Designing a minibinder for a spider retrotransposon polyprotein

The target is the retrovirus-related Pol polyprotein from transposon TNT 1-94 of Araneus ventricosus.

Target sequence: MDVSRLQVKPLSGECDWPLWRYKINFVLNYHTDTLEVVEGKLEKPSQPPEGANEATFEKYKKVLMCYKKANTCAMMVLTNSMTEETMRNIMRFENAREVWLELHKLYEATSDNQLYNMYAFFSF

Starting binder sequence: MTRLERALREVERKIDAMPDPNFGLELMDELAAANRAYLRGEGTDEEARRFIASLRRIERKIEARQ

In silico complex, binder last:
């Protein structure tokens, strides 16, 4: 499957959130470590203490490169899938984990209430 | 994936191939900064050209080191 051709409608509001989140998960997962950064499973590594050996610094630099690549990709994927209005709510953040958490604060709680009201309406 | 996303990923691949990890990390910071500058704009053709120019500048630094 060519994930580069997966169309994700720009996130503009609460009604778009469940489908947008579902689709964006596939796009993020296509790229190495990108979903893991967004989910907080891959974190920016702490710099080793000054006296650490060369092997420790080499490992740190390798993990740091993986994190920076994944975070850059995640930022591009997330922000390319937003309207300018949504972008304004999250543009203060420089890492994808913070953007992801903010989107959940903005849309998931409200979207859950709207879905609940819809289901309650149709059930009667 | 967009044309610009593909271009960014190609430059990342070239950075990842660099044998000096400190130089690779510096180039990755430059790439991330170029990406952020593009994302803060309105997505105009001029902004896209500036982004591509930034990618080409990074590539020239890689070529000069080899």
């Amino acid at each position: 499957m060519d994930v580069s051709r997966l169309q994700v409608k720009p996130l503009s509001g609460e009604c778009d959130w469940p489908l947008w989140r579902y689709k964006i998960n596939f796009v993020l997962n296509y790229h190495t470590d990108t979903l893991e950064v967004v989910e907080g499973k891959l974190e920016k590594p702490s710099q080793p203490p000054e006296g650490a050996n060369e092997a420790t610094f080499e490992k740190y630099k390798k993990v740091l490169m993986c994190y920076k690549k994944a975070n850059t990709c995640a930022m591009m994927v997330l922000t390319n899938s937003m309207t300018e209005e949504t972008m304004r709510n999250i543009m203060r953040f420089e890492n994808a984990r913070e953007v992801w958490l903010e989107l959940h604060k903005l849309y998931e709680a409200t979207s859950d209430n709207q879905l609940y009201n819809m289901y309650a309406f149709f059930s009667f | 994936m967009t044309r610009l996303e593909r271009a960014l990923r190609e430059v990342e691949r070239k950075i990842d191939a660099m044998p000096d990890p400190n130089f690779g990390l510096e180039l990755m910071d430059e790439l991330a900064a170029a990406n952020r500058a593009y994302l803060r704009g309105e997505g105009t053709d001029e902004e896209a050209r500036r982004f591509i120019a930034s990618l080409r500048r990074i590539e020239r630094k890689i070529e000069a080191r080899q």

Every complex here is a computed model, and every binding outcome a prediction rather than a measurement.

Problem. The starting binder, our first parent sequence, has no reliable placement on the target, so its contacts are unknown. What is the likely effect of the swaps E5Q + R9W in its helix 1?

Solution. Likely no real change in binding. Trading two charges for an amide and an aromatic ring leaves the placement unresolved, and the parent sequence stays.

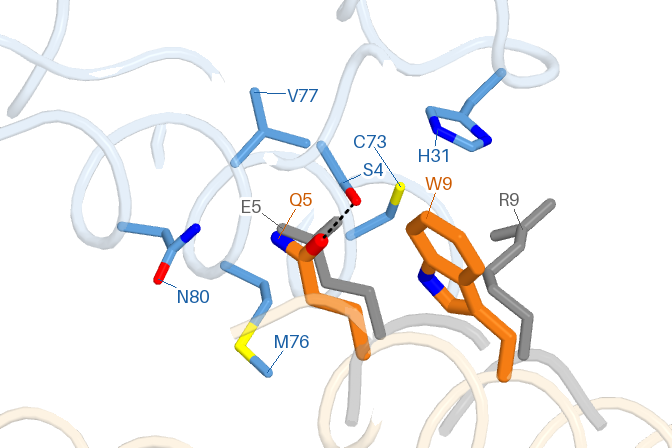
E5Q + R9W near target H31, C73, M76 and N80, with old side chains gray, new ones orange and target residues blue. Dashes in these pictures mark polar contacts in a single prediction; only those that persist from model to model count as bonds in the text.

Problem. What would you expect from M1L + M28Y, which replaces methionines at the binder's N terminus and in helix 2?

Solution. Expect weaker binding. This candidate also lacks a dependable pose, so no contacts explain the loss. Neither swap is kept.

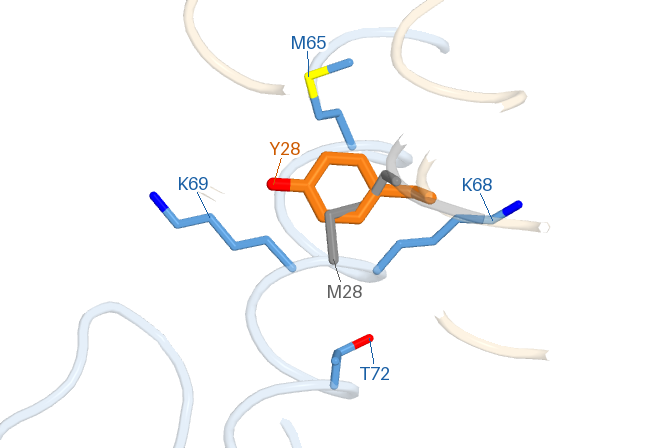
M28Y near target M65, K68, K69 and T72.

Problem. M28D alone puts a short acid at that helix 2 position. Does this candidate bind less or more avidly than the parent sequence?

Solution. Less avidly, by prediction, and it is dropped. Its placement is uncertain, though two losses involving M28 hint that a flexible, nonpolar chain is useful there.

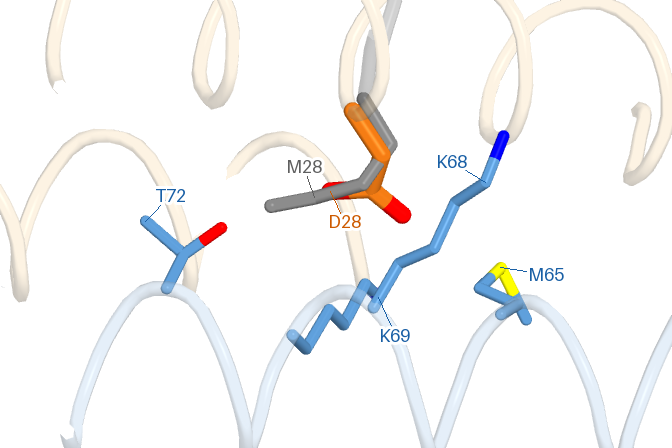
M28D near target M65, K68, K69 and T72.

Problem. D16G + A32E removes an acid from binder helix 1 and adds one to helix 2. Describe the change in predicted affinity.

Solution. Predicted affinity holds about steady. No clear binding mode emerges, and the parent sequence is retained.

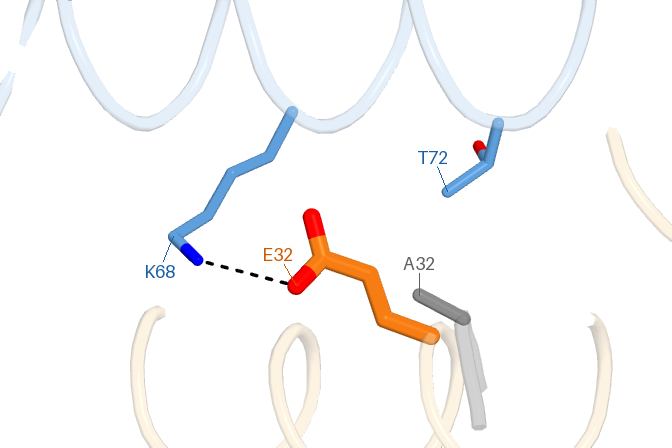
A32E near target K68 and T72.

Problem. Would the binder do better or worse after R36Y + F51I, which adds an aromatic ring to helix 2 and removes one from helix 3?

Solution. Worse, the prediction says. There is no trustworthy pose to show why, and both swaps are discarded.

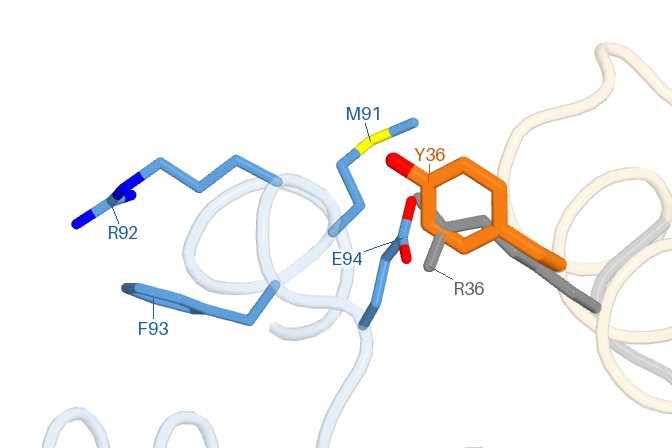
R36Y near target M91, R92, F93 and E94.

Problem. P21S + D29R replaces a proline and reverses a charge in binder helix 2. Is this candidate a weaker or stronger partner for the target?

Solution. Weaker, as modelled. Its contacts remain undefined, so the cause is unclear, and the starting binder stays the parent sequence.

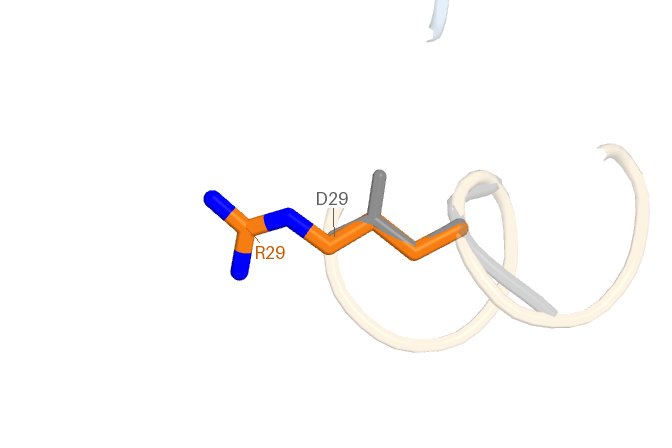
D29R, with the old binder laid onto the new pose and no target residue close enough to draw.

Problem. What is the likely effect of P21I, which puts a branched hydrocarbon early in binder helix 2?

Solution. Likely a large gain in binding, and this becomes the parent sequence. The binder now takes a definite pose, with I21 against target K61 and K62. Lysine has a long nonpolar stem beneath its charge, and isoleucine plausibly covers those stems better than proline or serine can.

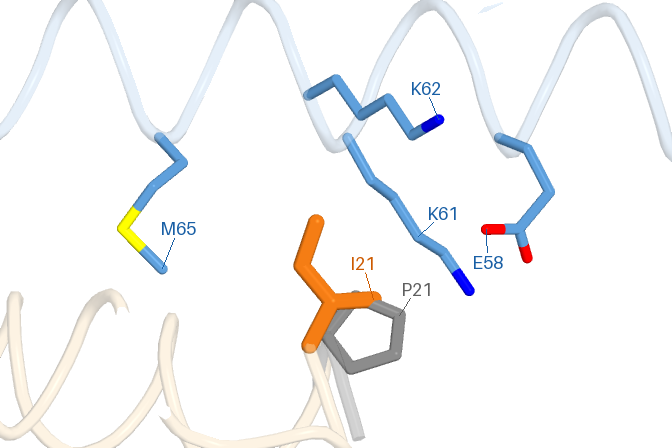
P21I near target E58, K61, K62 and M65.

Problem. Binder D16 in helix 1 forms a salt bridge with target K69, while N35 in helix 2 rests on target T72 and hydrogen bonds to its backbone. What would you expect from D16M + N35G?

Solution. Expect much weaker binding. The candidate loses its defined pose and is dropped. Neither new side chain can supply the old polar bond, and glycine may loosen the helix, but the two effects cannot be separated.

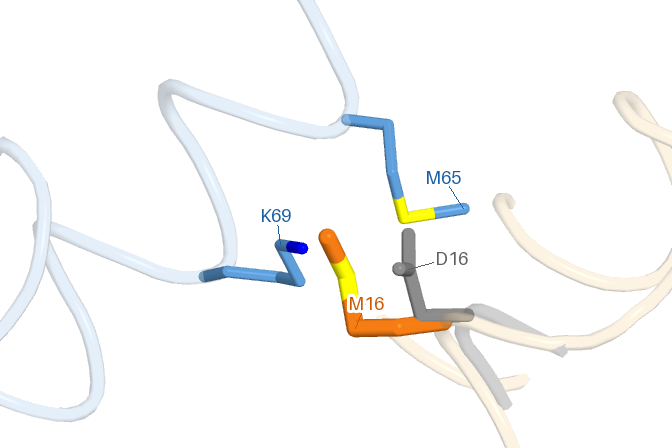
D16M, laid onto the earlier pose, near target M65 and K69.

Problem. Binder E12 in helix 1 lies against target K69. With E12D, is binding less or more avid than in the parent sequence?

Solution. Far less avid, by prediction, so E12 stays. D12 gains a salt bridge with K69, but binder E5, L8 and R9 lose their packing on target M76, T72 and C73, respectively. The shorter acid may reach the lysine only by unseating the rest of helix 1.

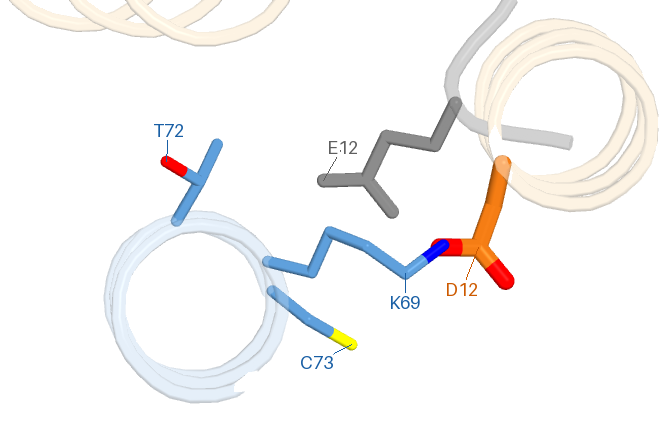
E12D near target K69, T72 and C73.

Problem. The binder's terminal M1 touches target Y30 and H31, and its D29 in helix 2 forms a salt bridge with target K68. Describe the change in predicted affinity from M1Q + D29R.

Solution. Predicted affinity falls sharply, the placement becomes uncertain, and the candidate is dropped. Arginine facing K68 would turn attraction into repulsion, a plausible cause, although D29R is never tried alone.

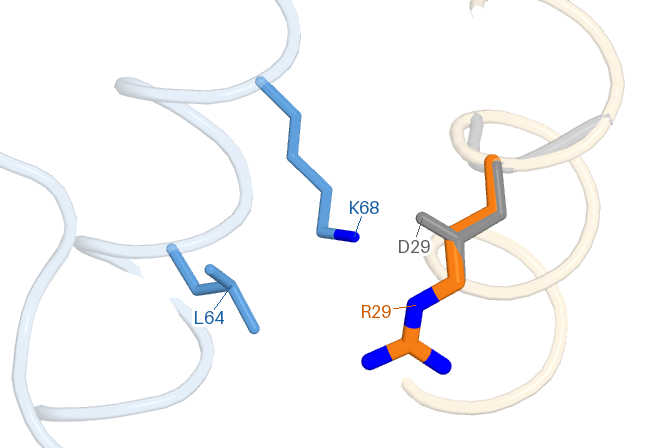
D29R, laid onto the earlier pose, near target L64 and K68.

Problem. Binder L8 in helix 1 sits against target T72 and M76, and N22 in helix 2 hydrogen bonds to target K61. Would binding be better or worse after L8S + N22D?

Solution. Better, as predicted from the model, and both swaps join the parent sequence. D22 forms a salt bridge with K61, while S8 only grazes M76. Binder M28 and L39 gain contact with target T72 and M76, respectively, and binder R40 hydrogen bonds to the backbone of target M91. Binder N35 loses its hydrogen bond and F51 its contact with M76. The new charge pair and a resettled helix 2 may outweigh those losses.

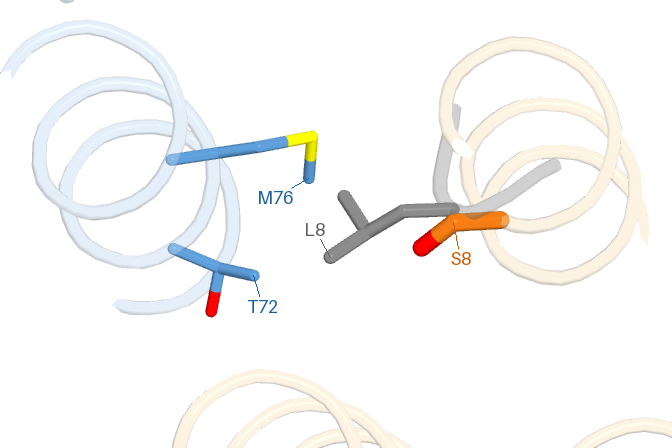
L8S near target T72 and M76.

Problem. In binder helix 2, R36 leans on target E94, and L39 on target M76 and T79. Is the R36L + L39I candidate a weaker or stronger partner?

Solution. Stronger, it appears from the model, and both swaps carry forward. L36 still touches E94, I39 reaches target M75, M76, T79 and M87, and binder E5 picks up target N80. Isoleucine's shape may suit this methionine-rich patch, though neither swap is tested separately.

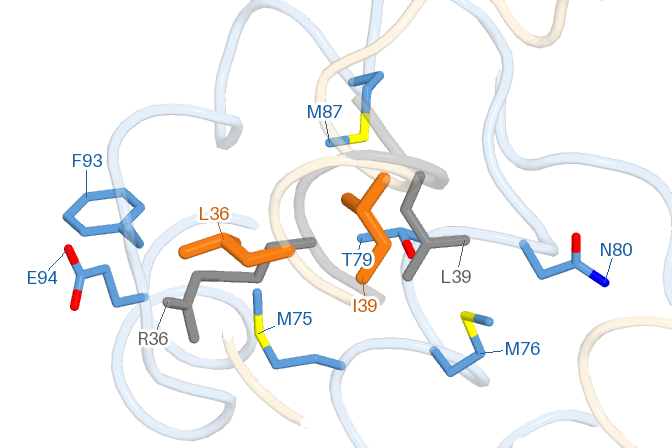
R36L + L39I near target M75, M76, T79, M87 and E94.

Problem. Binder I52 in helix 3 makes no lasting contact with the target. What is the likely effect of I52R?

Solution. Likely a large loss in binding, so I52 stays. R52 brushes target N80, binder E5 loses that residue, and the binder shifts position. Isoleucine may support the binder's own helical packing in a way a long, charged chain cannot.

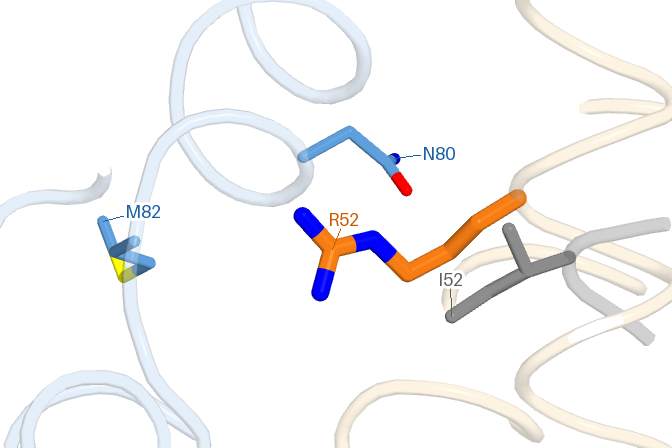
I52R near target N80 and M82, with the old binder laid onto the new pose.

Problem. T2, in the binder's opening loop, makes only faint contact with target N80. What would you expect from T2S?

Solution. Expect far weaker binding. The candidate has no settled pose and is set aside. So light a contact does not explain this response to losing one methyl group.

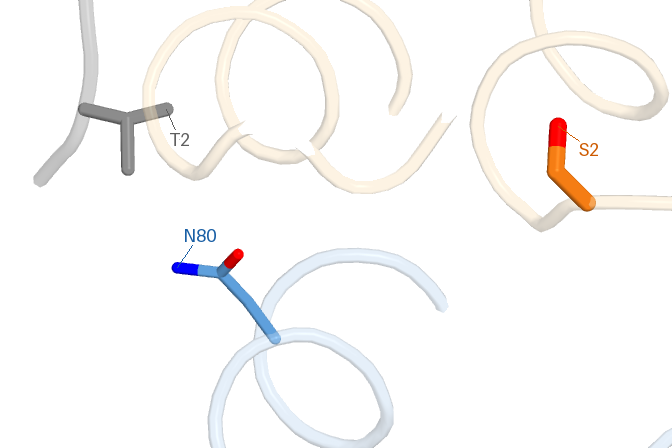
T2S, laid onto the earlier pose, near target N80.

Problem. Binder F23 in helix 2 has no consistent target contact. Does the F23A candidate bind less or more avidly than the parent sequence?

Solution. About equally avidly, by prediction, and the swap is not adopted. A23 also stays clear of the target, which probably explains the tolerance, although binder I21 loses touch with target K62.

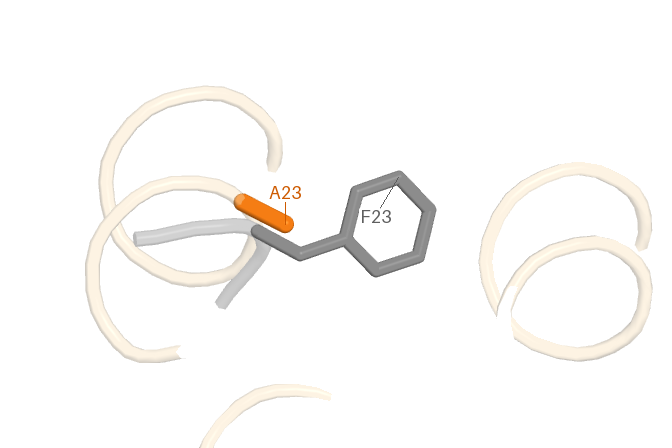
F23A, with no target residue close enough to draw.

Problem. Binder E12 still lies against target K69, and E42, in the loop after helix 2, skims target E84. Describe the change in predicted affinity from E12I + E42G.

Solution. Predicted affinity rises, and both swaps enter the parent sequence. I12 keeps the K69 contact, while G42 lightly touches target E84 and M87. Binder T2, S8 and I39 gain packing on target N80, M76 and M91, respectively; binder E5 leaves N80, and M28 and N35 leave target T72. Isoleucine may suit the lysine stem, and removing an acid near E84 may ease repulsion. Either or both could account for the gain.

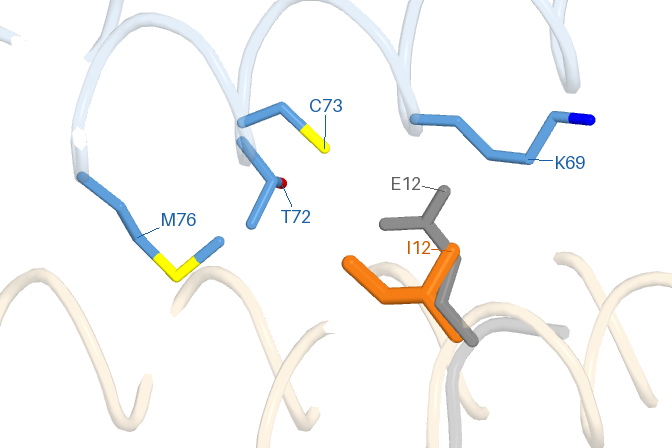
E12I near target K69, T72, C73 and M76.

Problem. The binder's loop residue G42 just reaches target E84 and M87. Would binding be better or worse after G42Y?

Solution. Neither; predicted binding is similar, so G42 stays. Y42 lies against target E84, R88 and M91, and binder I39 gains contact with M87. Added contact need not help, perhaps because here it costs the loop glycine's backbone freedom.

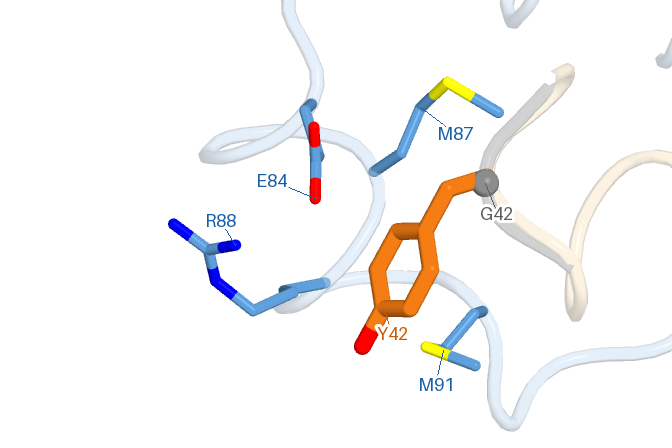
G42Y near target E84, M87, R88 and M91.

Problem. Binder I12 rests on target K69, and L25 in helix 2 nestles among target K61, L64, M65 and K68. Is the I12Q + L25A candidate a weaker or stronger partner?

Solution. Much weaker, in the prediction, and it is discarded. Q12 only grazes target K69, T72 and C73, and A25 scarcely reaches M65 and K68. New contacts from binder E5 to target N80, and from binder M28 and L31 to T72, do not compensate. Lost nonpolar packing is the likely cause, with each swap's share unknown.

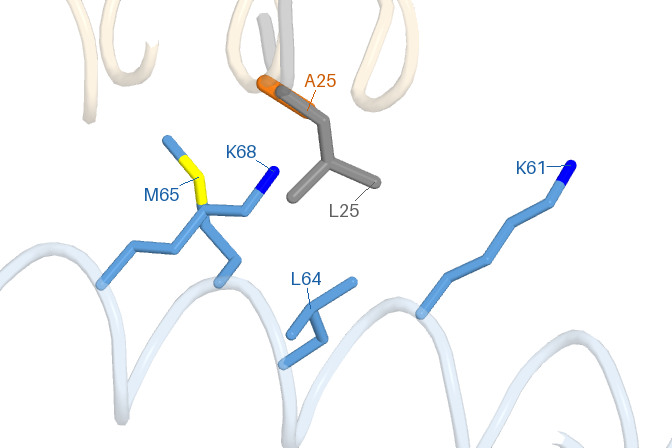
L25A near target K61, L64, M65 and K68.

Problem. Binder M28 in helix 2 fits against target M65, K68 and K69. What is the likely effect of M28R?

Solution. Likely a large loss in binding, so M28 stays. R28 touches both lysines but not M65. Binder I12 gains target C73 and binder L31 gains target T72 and M76, but binder T2 and E5 lose target N80 and M76, and binder R9 loses its hydrogen bond to target H31. Repulsion from the lysines may contribute. Since the aspartate and tyrosine candidates also fare worse, methionine's flexible, nonpolar fit is the broader likely explanation.

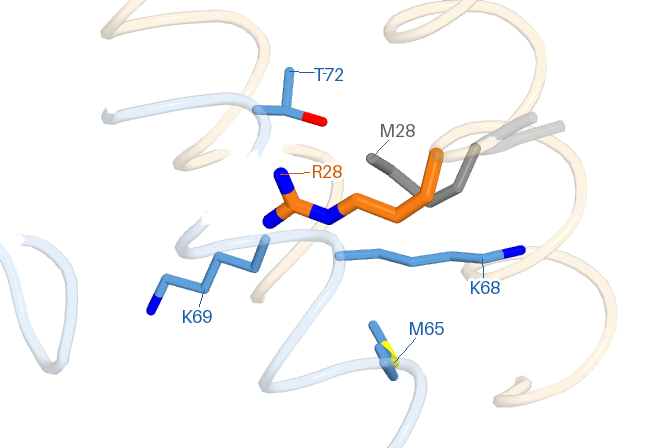
M28R near target M65, K68, K69 and T72.

The best design overall carries L8S + E12I + P21I + N22D + R36L + L39I + E42G. It has a confidently modelled interface and is predicted to bind far better than the start.

Final binder sequence: MTRLERASREVIRKIDAMPDIDFGLELMDELAAANLAYIRGGGTDEEARRFIASLRRIERKIEARQ

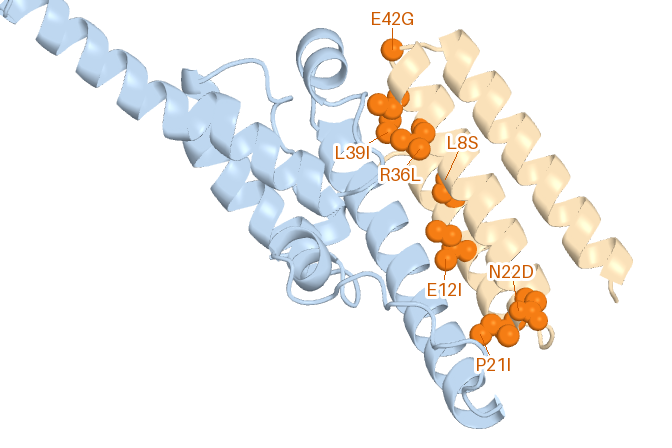
The whole final complex, with the target pale blue, the binder pale orange and side chains that differ from the start as orange spheres.

The predictions favor a binder that meets the target's lysine-rich helix with nonpolar chains along the stems and acids at the tips. Binder I12, I21, L25 and M28 together cover target K61, K62, L64, M65, K68 and K69, while binder D16, D22 and D29 pair with K69, K61 and K68, respectively.

Farther along, they favor aliphatic chains at binder 36, against target E94, and at 39, against target T79 and M91, with binder R40 hydrogen bonding to the backbone of target M91 and R92. Binder T2, E5 and S8 meet target N80 and M76, and binder R9 bonds to target H31. Binder position 23 tolerates alanine, and 42 accepts glycine or tyrosine.

The predictions disfavor charge at binder 28, aspartate at 12, serine at 2 and arginine at 52. On the weaker evidence of paired swaps, they also argue against shrinking L25, reversing the charge of D29, or removing D16 and N35 together.